# Editing a minibinder against an antibiotic biosynthesis monooxygenase

The target is an antibiotic biosynthesis monooxygenase from Rhodobacterales.

Target sequence: MFARITHYKMKEDSIAAATTLLEELKPQIMAMPGVVHFINAMDETGAGYVVSVVDSKETSDANNETVQAMWGQFAGFLEQPPTPEGFDVIADWHN

Starting binder sequence: GNVIAIKGAKTRVRSKSSGKVYDLSEFLKEATDDATAYLQLWKGSLVVNYNYDSGSTKQHQYELTDDDLAMFQDILDNVKDYEAIN

Predicted starting complex, target first:
Amino acid sequence: MFARITHYKMKEDSIAAATTLLEELKPQIMAMPGVVHFINAMDETGAGYVVSVVDSKETSDANNETVQAMWGQFAGFLEQPPTPEGFDVIADWHN
Amino acid sequence: GNVIAIKGAKTRVRSKSSGKVYDLSEFLKEATDDATAYLQLWKGSLVVNYNYDSGSTKQHQYELTDDDLAMFQDILDNVKDYEAIN
């Protein structure tokens, strides 16, 4: 499994509109091949991150054009371009 | 916004329909066979995200001249028509 962690900073006055857009994108996000987990966490200032876990790095790379284009739809809500990082998953535990 | 992916050490793109060629080498300084570059316009600037085969990443941002902005608008509005070439 491969994880992509993307840090972002939403403009504080854009949080509500950005959340609405995220909800509209849910079907497309959940339809991406090999998605195991999608977590988006944000504080009250608009600072946050997305953790996307997929079944392989190859699948993550194949999805990346679509993912980057989706981030582009948030450009008006973001203070700066988001910063993605990639990691192999060494443990995935949950209750 | 649209995104173009350039795999490997390639730094030029060619229109499949017209044969027009753009040289992107000044924006792809770290092009290498071990990475894919993802290019996107972001509020009129170019953002280049490198994804390495290792999983490492790197990002560069460029402010564009009007001519370079027009070039990237053409590429990104027509992503399926452009292919990376050596």
């Amino acid at each position: 499994m491969f994880a992509r962690i993307t840090h972002y900073k939403m403009k504080e006055d854009s949080i509500a509109a950005a959340t609405t857009l995220l909800e509209e994108l849910k079907p497309q996000i959940m339809a991406m091949p090999g998605v195991v987990h999608f977590i988006n966490a944000m504080d009250e200032t608009g600072a946050g991150y997305v953790v996307s876990v997929v079944d392989s790095k190859e699948t993550s790379d194949a999805n990346n054009e679509t993912v980057q284009a989706m981030w582009g739809q948030f450009a008006g809500f973001l203070e700066q371009p988001p910063t993605p990082e990639g990691f192999d998953v060494i443990a995935d535990w949950h209750n | 916004g649209n995104v173009i992916a350039i795999k490997g050490a390639k730094t030029r793109v060619r229109s499949k329909s017209s044969g027009k060629v753009y040289d992107l080498s000044e924006f792809l300084k770290e092009a290498t066979d071990d990475a894919t570059a993802y290019l996107q316009l972001w509020k009129g600037s170019l953002v280049v995200n490198y994804n390495y085969d290792s999983g490492s990443t790197k990002q560069h941002q460029y402010e564009l001249t009007d001519d370079d902005l027009a070039m990237f608008q053409d590429i990104l509005d027509n992503v399926k028509d452009y292919e990376a070439i050596n």

All structures and effects on binding described here came from a predictive model, and none was measured in a laboratory.

## The central strands and their loops

Step 1 made the edits Y38A and S54T in the binder. Binding-wise, the variant was predicted to be severely impaired, and the model could not place it on the target with confidence. Y38, on binder strand 4, had packed against the target's helical residues N64 and E65 and hydrogen-bonded to the backbone of D61, whereas the loop residue S54 had only grazed target K57. Alanine has neither the ring nor the hydroxyl of tyrosine, which made Y38A the likelier culprit, although the edits were not separated. The starting design remained the running best.

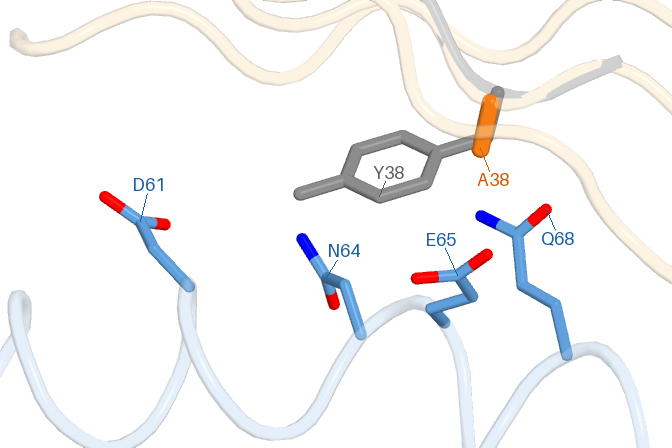
Y38A beside target D61, N64, E65 and Q68, with the old side chain in gray, the new one in orange and target residues in blue. Dashes in these pictures mark polar contacts in a single prediction; the text goes by what most predictions agree on, which may be fewer bonds.

Step 2 combined N51Y and G55H, and the variant was flagged as probably tighter than the running best. On binder strand 5, N51 had only brushed target R4, D61 and N64, but tyrosine packed against R4, N64 and P84. In the following loop, G55 had made little contact, while histidine packed against target F2 and K57 and hydrogen-bonded to D88. Both rings plausibly filled space that the smaller residues had left empty. A backbone hydrogen bond between binder A5 and target E65 was lost, but the pair came out ahead and was carried forward.

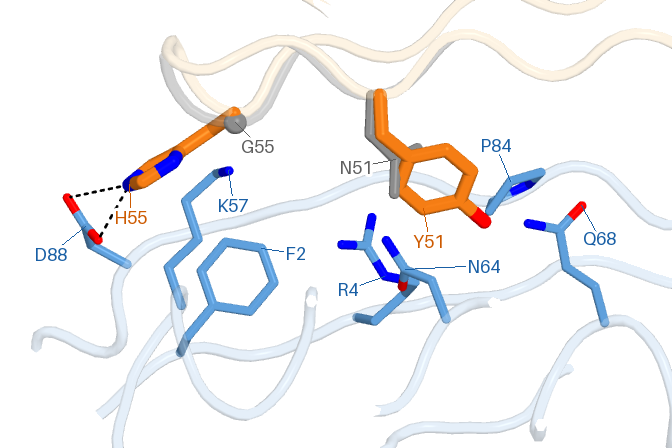
G55H and N51Y among target F2, R4, K57, N64, Q68, P84 and D88.

Step 3 introduced A5F and K43W. Carrying these edits, the modelled complex appeared far less stable than the running best, with no dependable binding arrangement. A5, on binder strand 1, had lain just within reach of target E65. The loop residue K43 had hydrogen-bonded to the backbone of target A75 and L78, despite sitting near the like charge of K11. Tryptophan removed that repulsion but also the flexible amine donor, and phenylalanine may have crowded the helix. Either could have been responsible, and both were dropped.

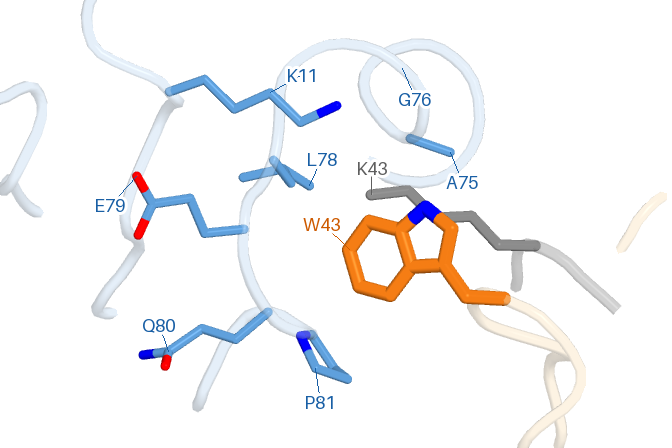
K43W near target K11, A75, G76, L78, E79, Q80 and P81.

Step 4 tested Y51N alone. By the model's reckoning, this variant was a weaker binder than the running best. Packing against target R4, N64 and P84 gave way to glancing contacts. Elsewhere, binder W42 lost its packing on target W71, and binder N49 lost its hydrogen bond to target Q68. Because H55 was still present, this reversal isolated a benefit from the tyrosine, whose ring probably helped seat neighboring parts of the binder too. Y51 stayed.

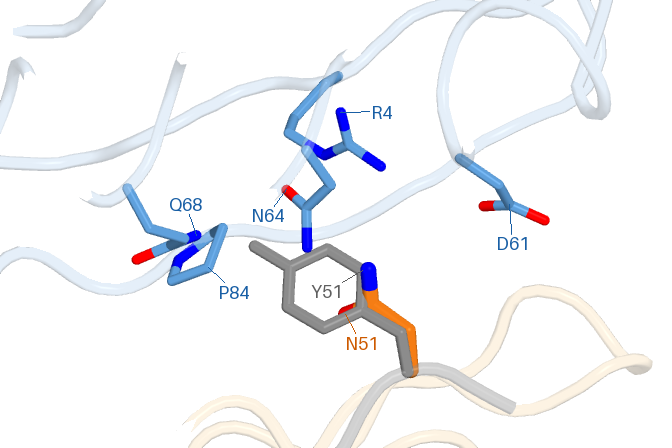
Y51N beside target R4, D61, N64, Q68 and P84.

Step 5 paired Y51Q with Q59S. Predicted affinity following these edits turned out much lower, and no reliable complex emerged. Glutamine at binder position 51 lacked the flat face that had rested on target R4, N64 and P84. On binder strand 6, Q59 had hydrogen-bonded to the backbone of target P82, a reach that serine was probably too short to match. The two possible costs could not be told apart, and neither edit was kept.

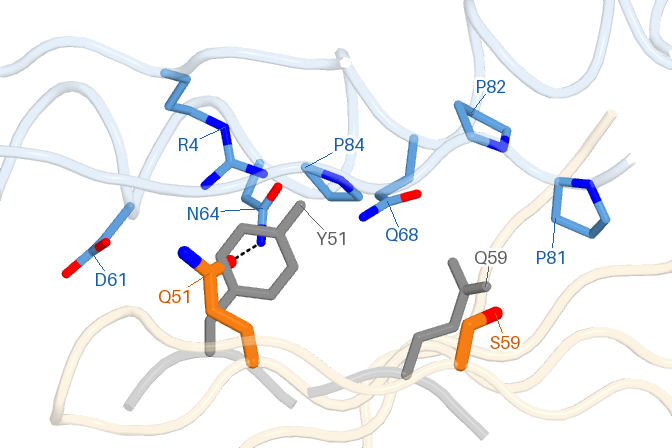
Y51Q and Q59S with target R4, D61, N64, Q68, P81, P82 and P84.

## Around the edges of the interface

Step 6 made the edits A9G and Q73E, and their predicted status was improved affinity over the running best. Binder position 9 lay in a loop and position 73 in helix 1, and neither held a steady contact with the target before or after. Binder Q40 did gain packing against target Q68. Added loop flexibility or the new negative charge might have adjusted the binder's shape, but the contacts offered no direct explanation. Both edits were carried forward.

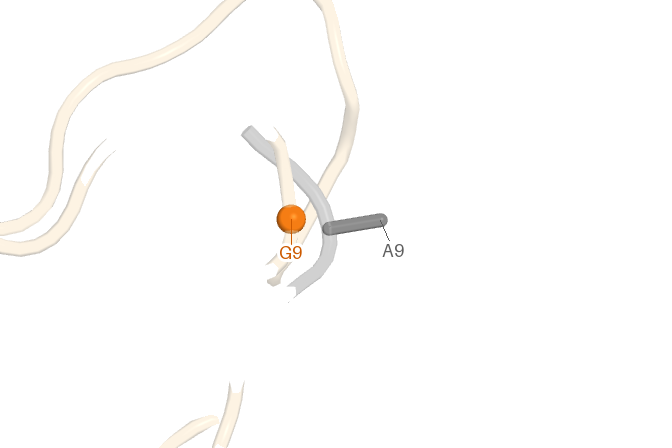
A9G, with no target residue near enough to be drawn.

Step 7 tested Y82W on binder strand 7. Binding-wise, the variant was predicted to be improved. Neither tyrosine nor tryptophan made lasting contact with the target, so the interface did not account for the gain. The larger ring may have packed better within the binder itself, though that was only conjecture. W82 joined the running best.

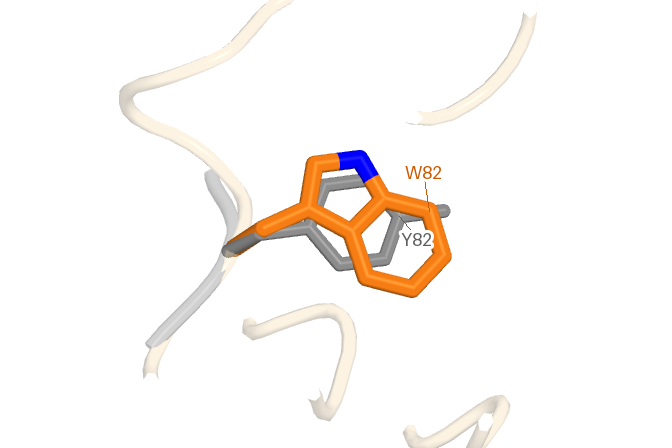
Y82W, with no target residue within drawing range.

Step 8 combined V47T, D53P and S54A, and the variant was flagged as probably much looser than the running best. On binder strand 5, threonine packed against target P81 as valine had. The visible change was in the loop, where D53 and S54 both lost their backbone hydrogen bonds to target K57. Proline has no backbone NH and restricts the chain, so it may have reshaped this turn, though it was not tested alone. Binder Y51 gained a hydrogen bond to target Q68, but Y38 and Q40 lost bonds to that residue, and binder V3 came away from target A69. The edits were discarded.

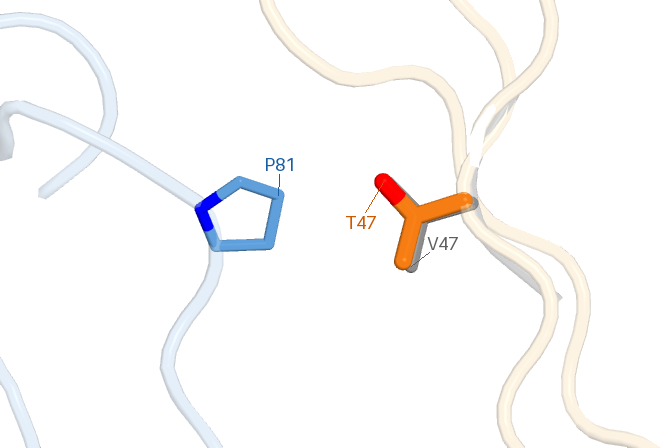
V47T next to target P81.

Step 9 introduced A5G, A31M and Q61V. Carrying these edits, the modelled complex appeared more stable than the running best. Glycine at binder position 5 gave up a faint contact with target E65, and loop position 31 had no steady target contact as either residue. On strand 6, binder Q61 had packed against target P81, which valine only skimmed. Direct contact therefore decreased, leaving the gain unexplained. Valine generally favors strands and might have steadied the sheet, but no edit could be credited individually. All three were carried forward.

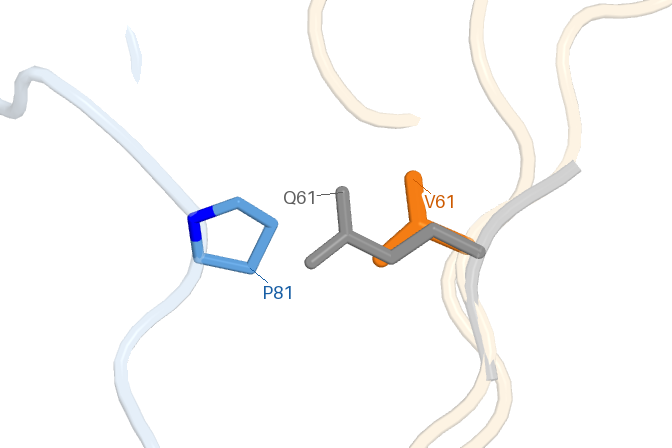
Q61V next to target P81.

## Facing the target helix around Q68

Step 10 made the edits V3P, Y38R and Y52Q. By the model's reckoning, the variant was a far weaker binder than the running best, and its position on the target was uncertain. Binder V3, in a loop, had packed against target E65, Q68 and A69. Y38 had packed against target N64 and E65 and formed a backbone hydrogen bond with Q68, while Y52, on strand 5, had formed one with target K57. Arginine might seem a natural partner for E65, but any attraction did not rescue a variant that lost two aromatic rings and gained a rigid proline. None of the edits was kept.

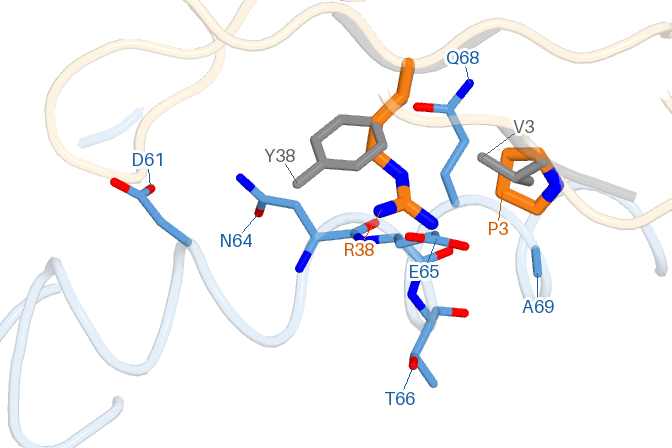
Y38R and V3P, with the variant laid onto the earlier design's pose, near target D61, N64, E65, T66, Q68 and A69.

Step 11 paired Q40Y with S54Y. Predicted affinity turned out much lower, with no trustworthy placement of the binder. Q40, on binder strand 4, had packed against target Q68 and hydrogen-bonded to both its side chain and its backbone. Binder S54 had formed a backbone hydrogen bond with target K57. Bulky rings could have disrupted either of these polar sites, and this step alone could not say which. The running best was unchanged.

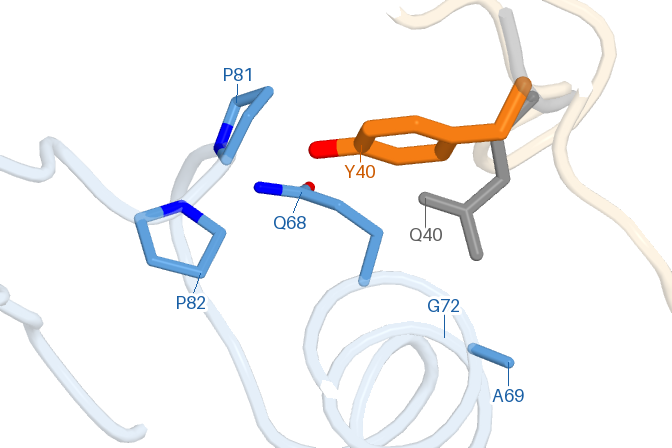
Q40Y near target Q68, A69, G72, P81 and P82.

Step 12 combined V3Y, L39I and N49Q, and their predicted status was sharply diminished affinity, again without a well-defined complex. The compact binder V3 had fitted against target E65, Q68 and A69, and L39, on strand 4, had only grazed Q68. N49, on strand 5, had both packed against and hydrogen-bonded to Q68. Tyrosine may have been too large for the first site, and glutamine's extra methylene may have misplaced the amide at the last. These possibilities were not separated, and the edits were dropped.

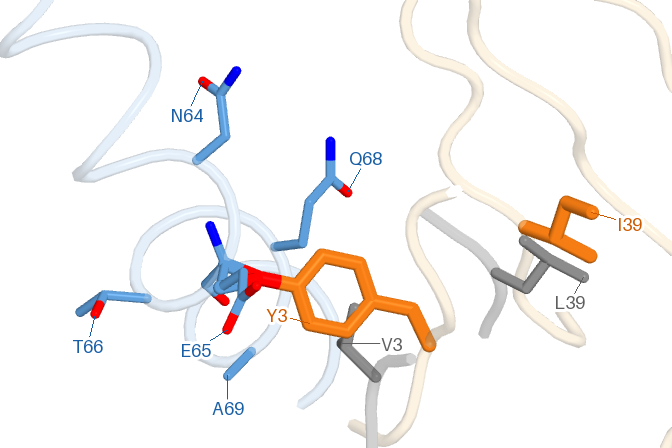
V3Y and L39I near target N64, E65, T66, Q68 and A69.

Step 13 tested L39F alone. Binding-wise, the variant was predicted to be essentially unchanged. Phenylalanine, like leucine, made only marginal contact with target Q68. Side chains alternate sides along a strand, so with binder Y38 and Q40 facing the target, position 39 probably pointed away and could accept another hydrophobic residue. The running best kept L39.

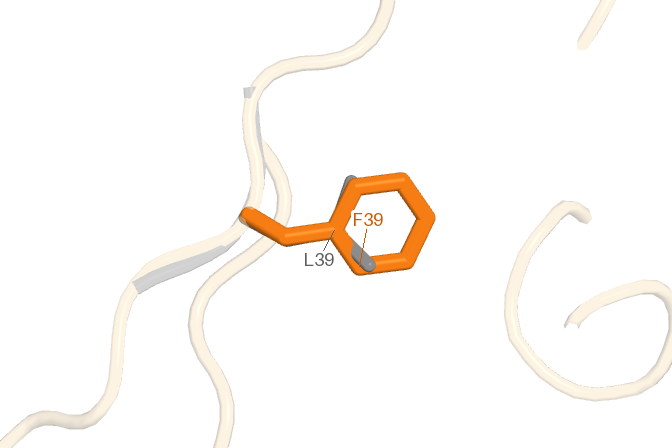
L39F, with no target residue close enough to appear.

Step 14 tested Q40Y alone, and the variant was flagged as probably much looser than the running best. The glutamine's hydrogen bonds and packing with target Q68 were replaced by slight contacts with Q68, P81 and P82. Neighboring binder residues shifted as well. Y38 traded its backbone bond with Q68 for packing, Y51 gained a hydrogen bond to Q68, and W42 left target W71 and G72 while picking up E79. Q40Y was thus enough for a large predicted loss without S54Y, probably because the ring could not reproduce an amide's paired donor and acceptor. Q40 stayed.

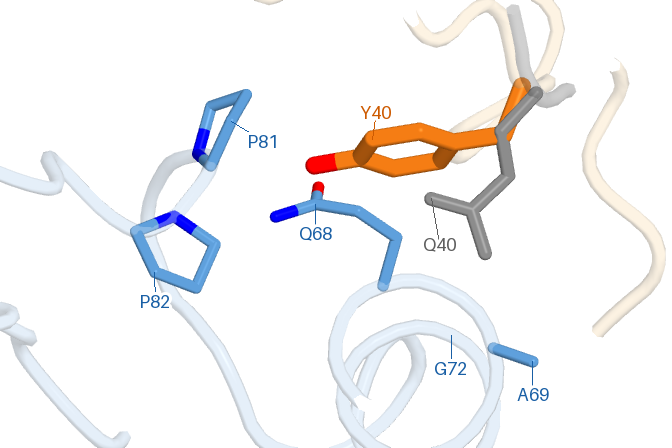
Q40Y alongside target Q68, A69, G72, P81 and P82.

## The flanks and center of the binding face

Step 15 introduced K43L and V61A. Carrying these edits, the modelled complex appeared far less stable than the running best. Leucine removed the like-charge pairing with target K11, but it lost the lysine's hydrogen bonds to the backbone of A75 and L78 and only brushed A75 and G76. Alanine at binder position 61 lost a faint contact with target P81. Binder Y38 and Q40 also lost bonds to target Q68, and W42 stopped packing on target Q80. Together with step 3, this suggested that the lysine's bonds outweighed its repulsion, although neither step changed it alone. Both edits were discarded.

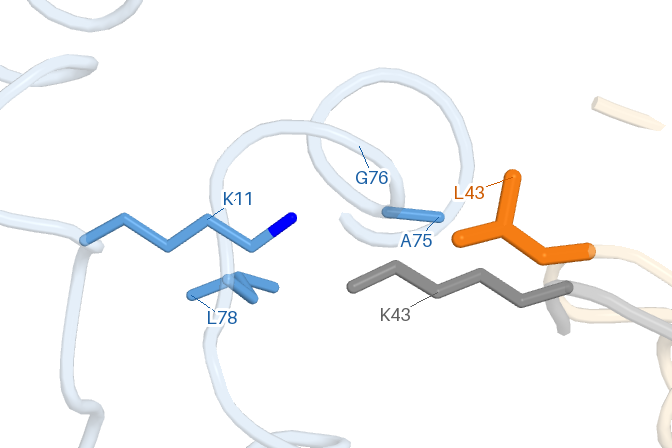
K43L near target K11, A75, G76 and L78.

Step 16 tested Y51I alone. By the model's reckoning, the variant was a far weaker binder than the running best. Isoleucine still packed against target R4 but no longer against N64 or P84. Binder Y38 and Q40 lost hydrogen bonds to target Q68, and Q40 lost its packing there. New contacts, from binder G5 to target E65 and from Y38 to N64 and Q68, did not compensate. Since asparagine had also fared worse, the site seemed to need the reach and flat face of a ring, beyond simple hydrophobicity. Y51 was retained.

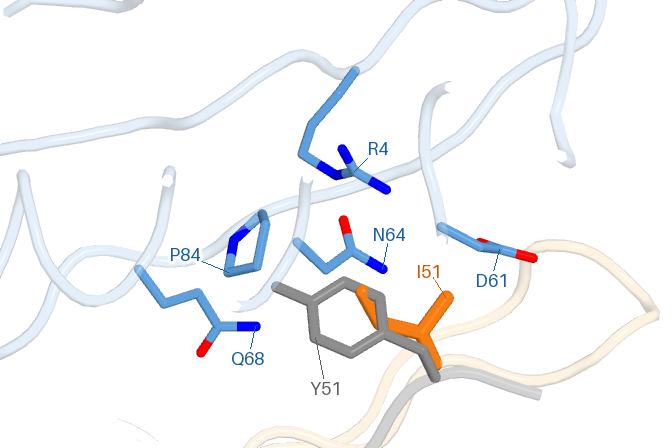
Y51I beside target R4, D61, N64, Q68 and P84.

Step 17 paired Q40E with D53Q. Predicted affinity turned out much lower, and the model settled on no convincing complex. Glutamate has nearly the shape of glutamine but lacks the amide NH2, so it could not donate to the backbone carbonyl of target Q68. Binder D53 had formed a backbone hydrogen bond with target K57, and replacing it removed a negative charge near that lysine. Either change could have contributed, and neither was kept.

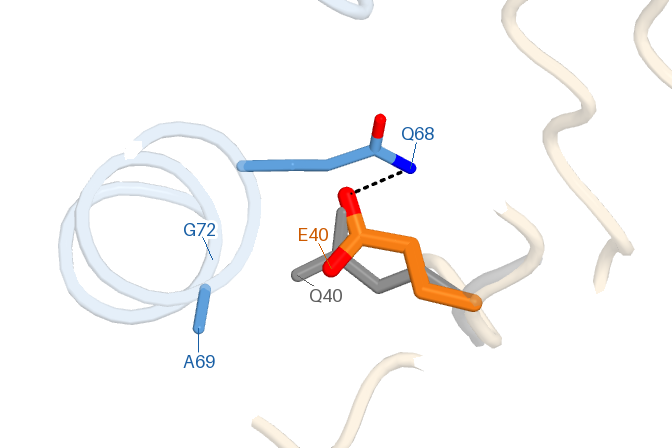
Q40E near target Q68, A69 and G72.

## The complete interface

The best design overall came from step 9 and carried A5G, A9G, A31M, N51Y, G55H, Q61V, Q73E and Y82W. It was predicted to bind far better than the starting design, with a confidently modelled interface.

Final binder sequence: GNVIGIKGGKTRVRSKSSGKVYDLSEFLKEMTDDATAYLQLWKGSLVVNYYYDSHSTKQHVYELTDDDLAMFEDILDNVKDWEAIN

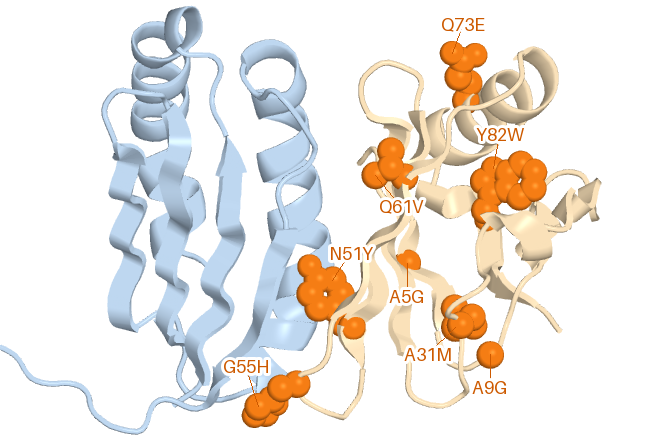
The whole final complex, with the target in pale blue, the binder in pale orange and side chains that differ from the start as orange spheres.

Against this target, the predictions favored aromatic packing arranged around a polar center. That center was target Q68, met by the neutral amides of binder Q40 and N49, with Y38 and the compact V3 lying along the same helix. Binder Y51 spanned target R4, N64 and P84. The evidence was clearest for glutamine at 40 and tyrosine at 51, since both were replaced singly.

On one flank, binder W42 packed across target W71, G72, A75, L78 and Q80 to P82, V47 rested on P81, and K43 donated hydrogen bonds to the target backbone. On the other, binder residues 52 to 54 held target K57 through backbone bonds, and H55 packed against F2, K57, F87 and D88 while hydrogen-bonding to D88. Binder T57 and Q59 supplied polar bonds to the backbone of target P84 and P82. None of these flanking residues was tested alone.

The predictions argued against tyrosine at binder position 40 and against smaller, nonaromatic residues at 51. With less certainty, they disfavored glutamate at 40, loss of the ring at 38, hydrophobic replacements for K43, proline at 53, and proline or tyrosine at 3. They tolerated phenylalanine at 39 and favored some edits away from the target, notably Y82W, for reasons the contacts did not reveal.